The target is the actinorhodin polyketide synthase acyl carrier protein of Streptomyces coelicolor.

Target sequence: MATLLTTDDLRRALVECAGETDGTDLSGDFLDLRFEDIGYDSLALMETAARLESRYGVSIPDDVAGRVDTPRELLDLINGALAEAA

Starting nanobody, numbered sequentially: EVQLVESGGGVVQPGRSLRLSCAASGFPFKLFEMHWVRQAPGKGLEWIGNIDLDGDTDYNPSLKSLVTISRDDSTNTLYLQMNSLRAEDTAIYYCARPNIGISGGLDYLAYWGKGTLVTVSS

A model of the two together, with the target as the first chain:
Amino acid sequence: MATLLTTDDLRRALVECAGETDGTDLSGDFLDLRFEDIGYDSLALMETAARLESRYGVSIPDDVAGRVDTPRELLDLINGALAEAA
Amino acid sequence: EVQLVESGGGVVQPGRSLRLSCAASGFPFKLFEMHWVRQAPGKGLEWIGNIDLDGDTDYNPSLKSLVTISRDDSTNTLYLQMNSLRAEDTAIYYCARPNIGISGGLDYLAYWGKGTLVTVSS
């Protein structure tokens, strides 16, 4: 049964990939902040996407995932993939 | 939810130009290859062309000199510019999107707009 990611699900995944030492504050409205402005480089973004793909059983091409600029785009992409797989 | 809404259709005289728009919402538009397809009265679907994430276009060879596809990722809008319109260009024009990570022709287009009617009448 496909359950869509919530904002909190995405927040947890982002924090896990950045680690506690990063100090990034995602407690507020973070969905429209750019990843570069909250300290996520392309490697961290790719690791976050890969973790979400594995956890939720979806597949996102690496060249698509690498072009994501905001958490909202990532959330919409993963949830779109879940909807298509259902 | 994925929504594609075409606009800009209408009645035009032969030889004129027309620009169609497709407003996209419910998905991160810049991350998807987008397509234009048309269907003339009593005919099957005819693929017009596509534009990929990098802005590179590919066109139906029979239409290549008459059409230009562009995109504006800042406004989530896909465009079709048509020049030197002829009566045989009368059709319903659709924008369409494949599933995530899929590319190809008509068989892979999963999400379609309602279409916009273009009538070329002398």

All structures and binding outcomes here are predictions, with no measurements behind them.

The first variant makes two CDR1 swaps, L31M and F32I, and what follows is a large predicted impairment of binding. Methionine keeps the leucine's contact with target L77 but trades R67 for V68 and E73, while isoleucine loses the phenylalanine's hold on L77. Both positions remain hydrophobic, so shape probably matters, although neither swap can be blamed alone.

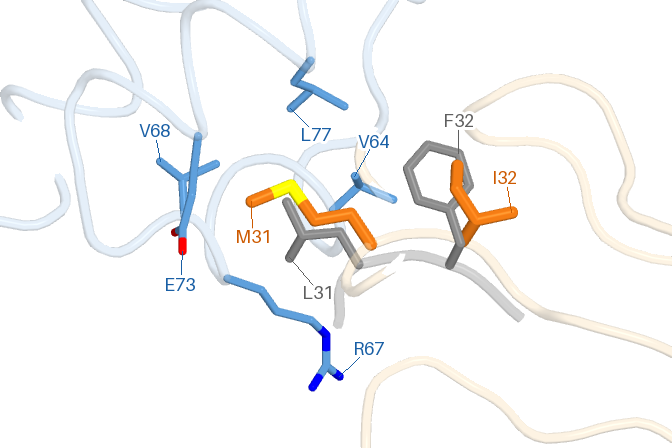
L31M and F32I, with old side chains gray, new ones orange, and target V64, R67, V68, E73 and L77 blue. The close-ups each come from a single predicted structure, whose polar contacts are dashed; the text follows the consensus of the predictions, so the two can differ.

N99R, in CDR3, yields a binder expected to grip more firmly than the starting design. Arginine lies against target E84, as asparagine did. No salt bridge appears, but a positive charge plausibly suits this acidic neighbour. This variant becomes the template, the design on which further swaps are made.

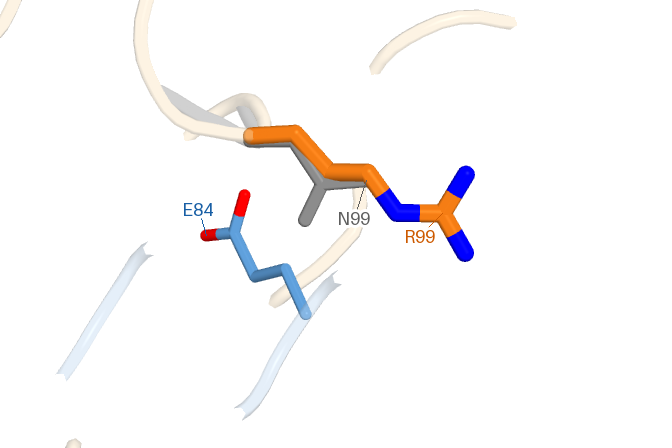
N99R beside target E84.

Against that template, the CDR3 swaps R99H and I100Y sharply lower predicted affinity. Histidine hydrogen-bonds to target E84, while tyrosine retains A81 and E84 but gives up G80. Binder P28 and L31 both leave target L77, suggesting that the pair disturbs the seating of CDR1.

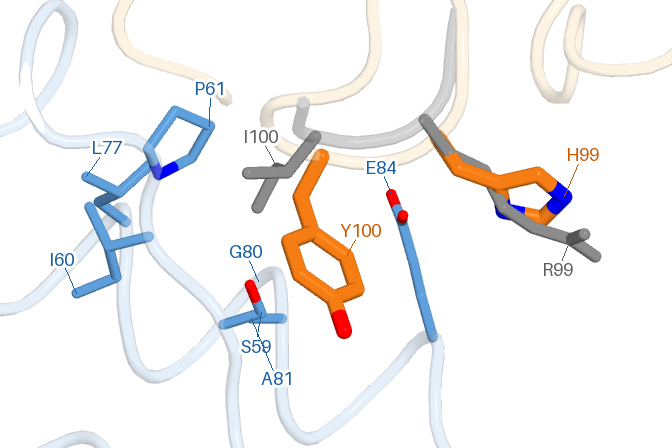
R99H and I100Y near target L77, G80, A81 and E84.

Carrying I100K, the binder is greatly impaired in modelled binding. Isoleucine rests on the target helix at G80, A81 and E84, whereas the lysine variant cannot be placed reliably. A long, charged side chain may be ill suited to the small, nonpolar G80 and A81.

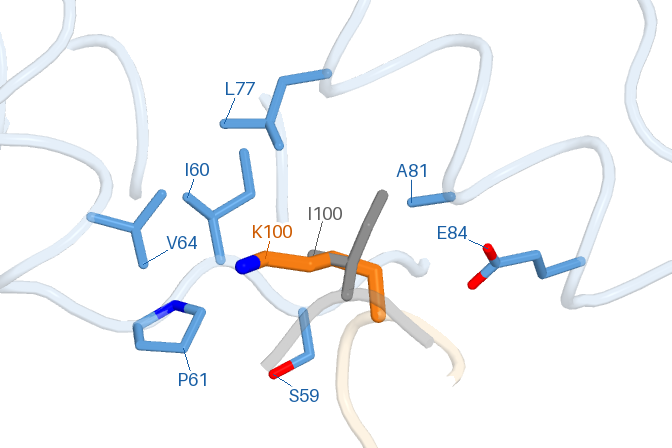
I100K among target P61, V64, L77, A81 and E84.

Evaluating P28L with F32Y, both in CDR1, suggests much poorer binding. Proline spans target E73, D76 and L77, but leucine reaches only E73. Tyrosine merely grazes target L77 and E84, where phenylalanine sat against L77. Looser packing on this helix is a likely cause, and either swap could contribute.

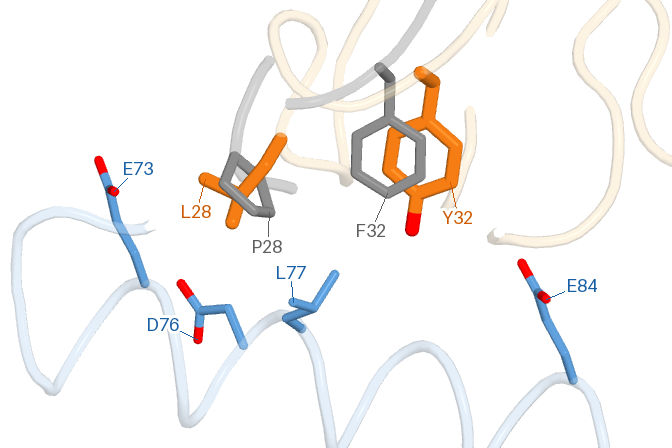
P28L and F32Y with target E73, D76, L77 and E84.

The CDR2 swap L53D brings a large predicted loss of binding. Aspartate preserves the leucine's contact with target R67 and even adds a salt bridge, while binder R99 loses target E84. The new bridge may not repay the cost of stripping water from an acid placed beside binder D54, which already pairs with that arginine.

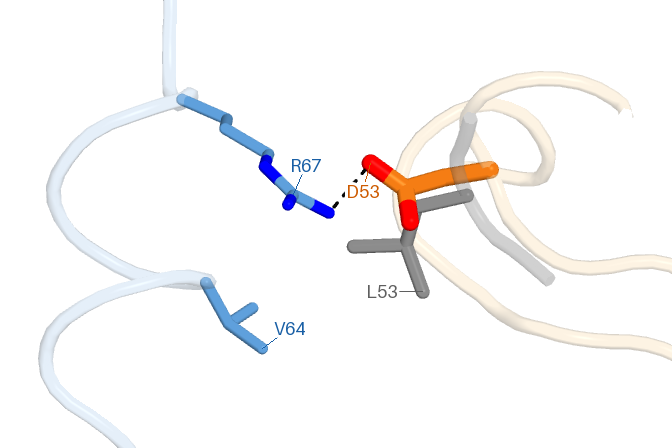
L53D beside target V64 and R67.

R99H alone gives a binder computed to hold less firmly than the template. A hydrogen bond to target E84 replaces the arginine's packing, and binder Y111 loses its own hydrogen bond to that glutamate. The decline is milder than when I100Y accompanies this swap, implying that the tyrosine adds a penalty.

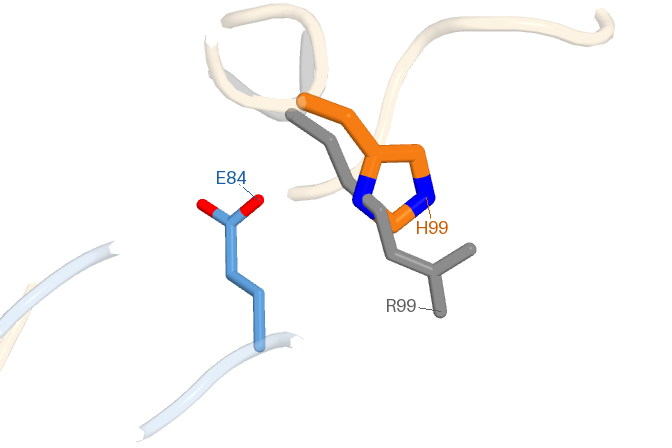
R99H beside target E84.

Relative to the template, I100R lowers predicted affinity steeply. Arginine forms a salt bridge with target E84 but abandons G80, and binder P28 and L31 again part from target L77. Fit seems to matter more at this position than complementary charge.

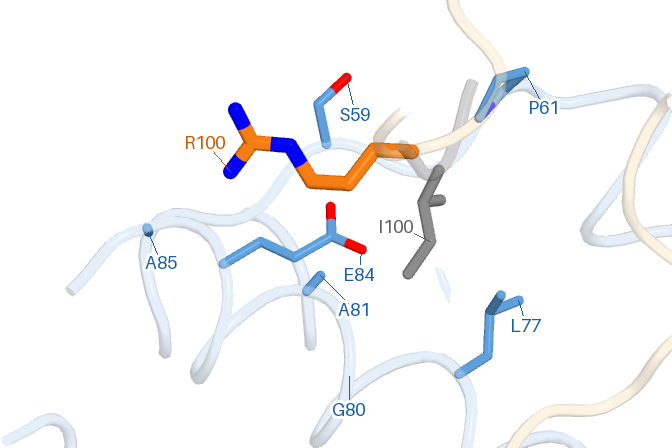
I100R near target L77, G80, A81 and E84.

With F32Y in CDR1 and D107E in CDR3, the binder is predicted to bind worse. Tyrosine keeps the contact with target L77, and neither acid at binder position 107 engages the target steadily. Binder I100 slips off target G80 and A81, which may explain the loss without showing which swap is responsible.

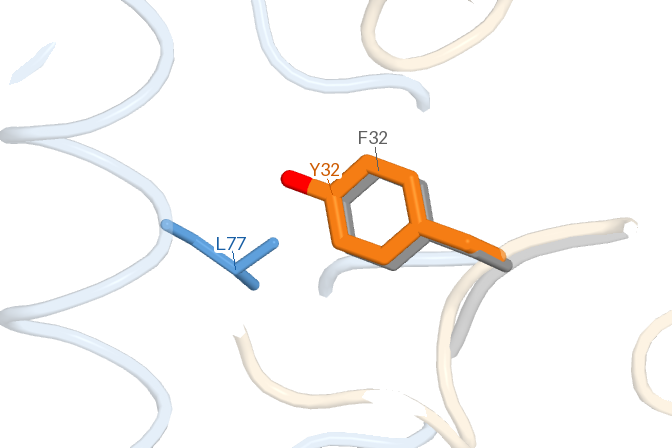
F32Y beside target L77.

Modelling R99G points to poorer binding. Glycine only brushes target E84, against which arginine packed. Removing the side chain sacrifices both surface and positive charge, and may also loosen CDR3.

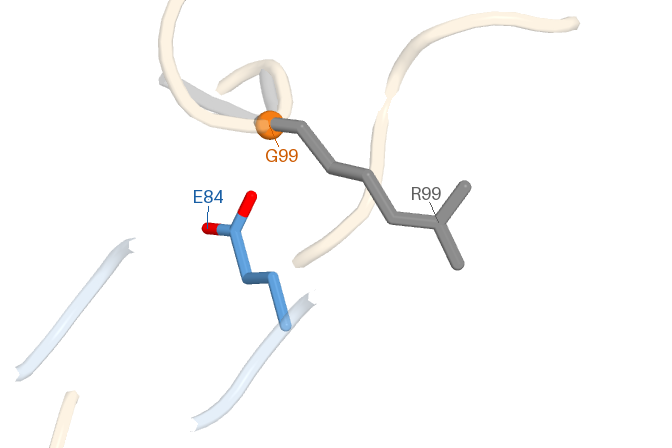
R99G beside target E84.

The binder is next changed by L53Y, and predicted binding declines. Tyrosine still lies against target R67 and adds a hydrogen bond to D63, but binder P28 and L31 lose target L77. The larger ring apparently gains its local contact at the expense of CDR1.

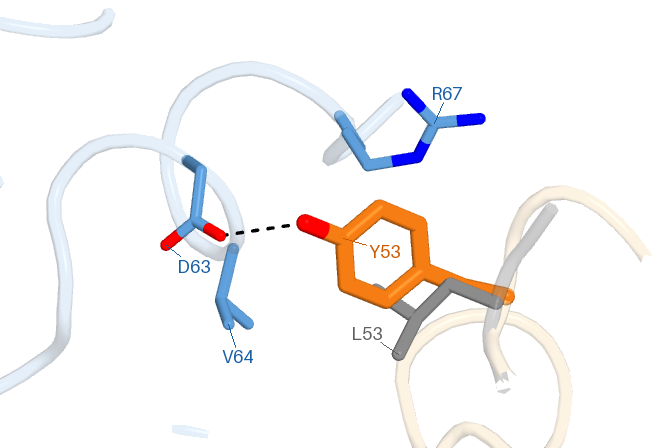
L53Y with target D63, V64 and R67.

L31Q produces a binder expected to grip far less firmly. In the template, this CDR1 leucine touches target V64, R67 and L77, a surface offering nonpolar side chains and the hydrocarbon stem of an arginine. A polar amide presumably suits it poorly, though the model gives no dependable arrangement to inspect.

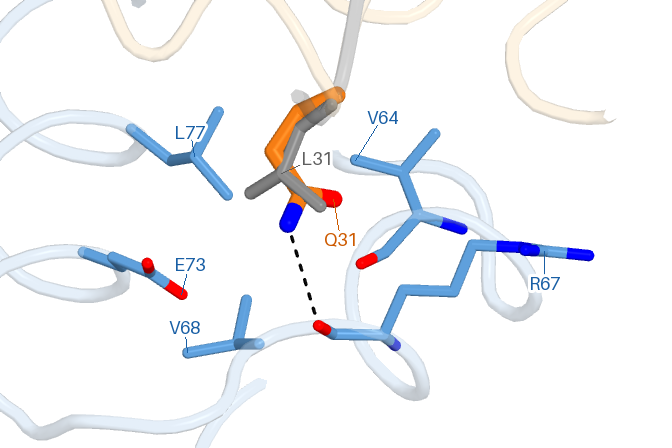
L31Q among target V64, R67, V68, E73 and L77.

From the same baseline, L31E greatly reduces computed affinity. The placement of the binder is again uncertain, so no new contacts can be assigned. Together with the glutamine result, this suggests that the patch around target L77 prefers a hydrophobic partner.

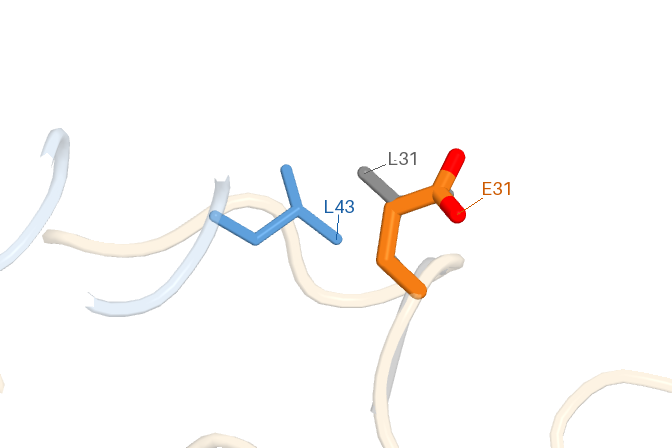
L31E, with the old binder laid onto the new pose and target L43 drawn.

Carrying I100V, the binder is slightly improved in predicted binding. Valine keeps the isoleucine's contacts with target G80, A81 and E84, including the backbone hydrogen bond to E84, while binder L31 loses target V64. The contacts do not explain the gain, although a shorter branched side chain may settle more easily against the helix. This variant becomes the template.

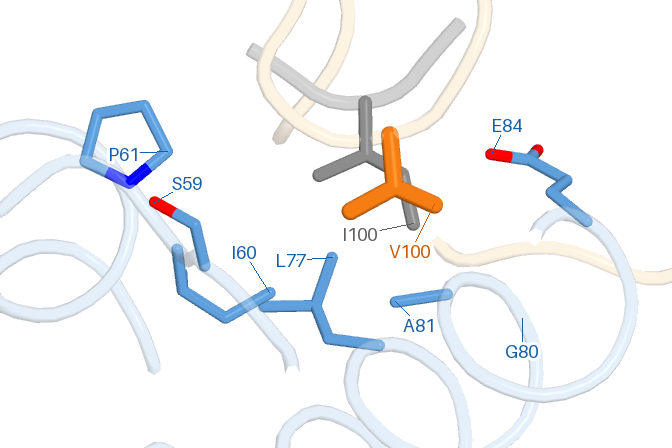
I100V near target L77, G80, A81 and E84.

The calculation for P28R indicates much poorer binding. Proline lies against target E73, D76 and L77, whereas the arginine variant has no trustworthy bound position. Despite the nearby acids, the compact, rigid ring appears more useful than a positive charge.

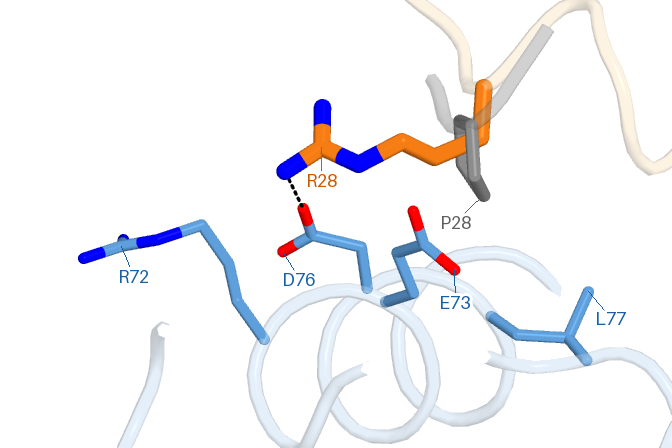
P28R with target R72, E73, D76 and L77.

Combining D58N in CDR2 with Y108D in CDR3 brings a slight predicted enhancement. Neither position has a lasting contact with the target before or after, so the interface offers no explanation and neither swap can take the credit. Both enter the template.

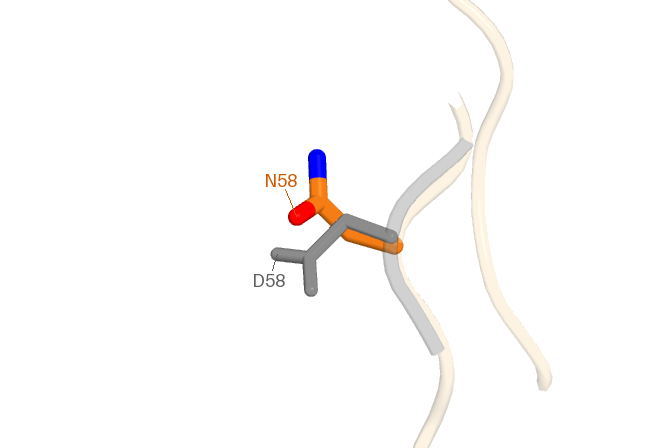
D58N, with no target residue close enough to be drawn.

Y111H, in CDR3, yields a binder predicted to grip about as firmly as the template. Histidine preserves the hydrogen bond to target E84 without the tyrosine's packing, suggesting that this packing contributes little. The template keeps its tyrosine.

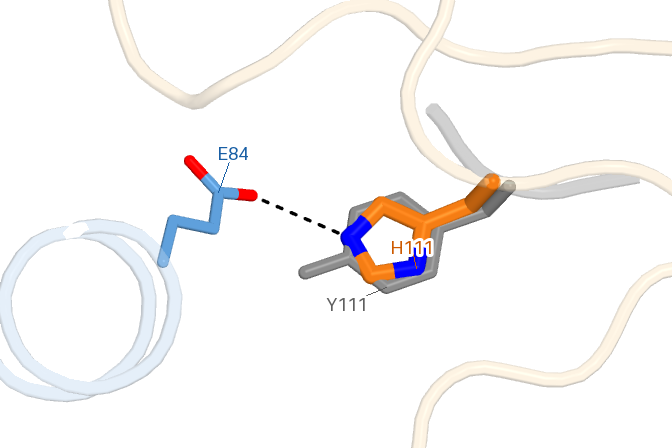
Y111H beside target E84.

The best design carries D58N, N99R, I100V and Y108D. It is predicted to bind far better than the starting nanobody, and its interface is modelled with confidence.

Final sequence: EVQLVESGGGVVQPGRSLRLSCAASGFPFKLFEMHWVRQAPGKGLEWIGNIDLDGDTNYNPSLKSLVTISRDDSTNTLYLQMNSLRAEDTAIYYCARPRVGISGGLDDLAYWGKGTLVTVSS

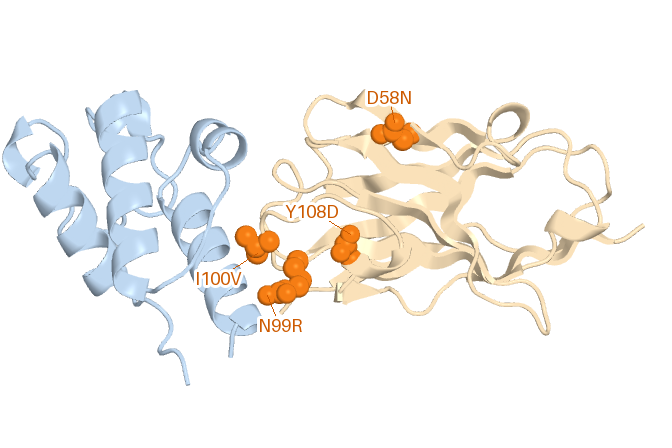
The final complex, with the target pale blue, the binder pale orange, and side chains that differ from the start as orange spheres.

The predictions favor a binder that combines closely fitted nonpolar side chains with established charge pairs. In CDR1, compact P28, aliphatic L31 and aromatic F32 gather on target L77, while binder K30 forms salt bridges with target D69 and E73. In CDR2, hydrophobic L53 and acidic D54 share target R67. CDR3 surrounds target E84, with R97 supplying a salt bridge, arginine preferred at position 99, and either tyrosine or histidine providing a hydrogen bond at 111. Binder position 100 does best with a small branched hydrophobe against target G80 and A81.

The same predictions argue against polar residues at binder position 31, long charged or bulky ones at 100, aspartate or tyrosine at 53, and arginine in place of P28. They also discourage adding a salt bridge or hydrogen bond at the cost of existing packing, especially around target L77.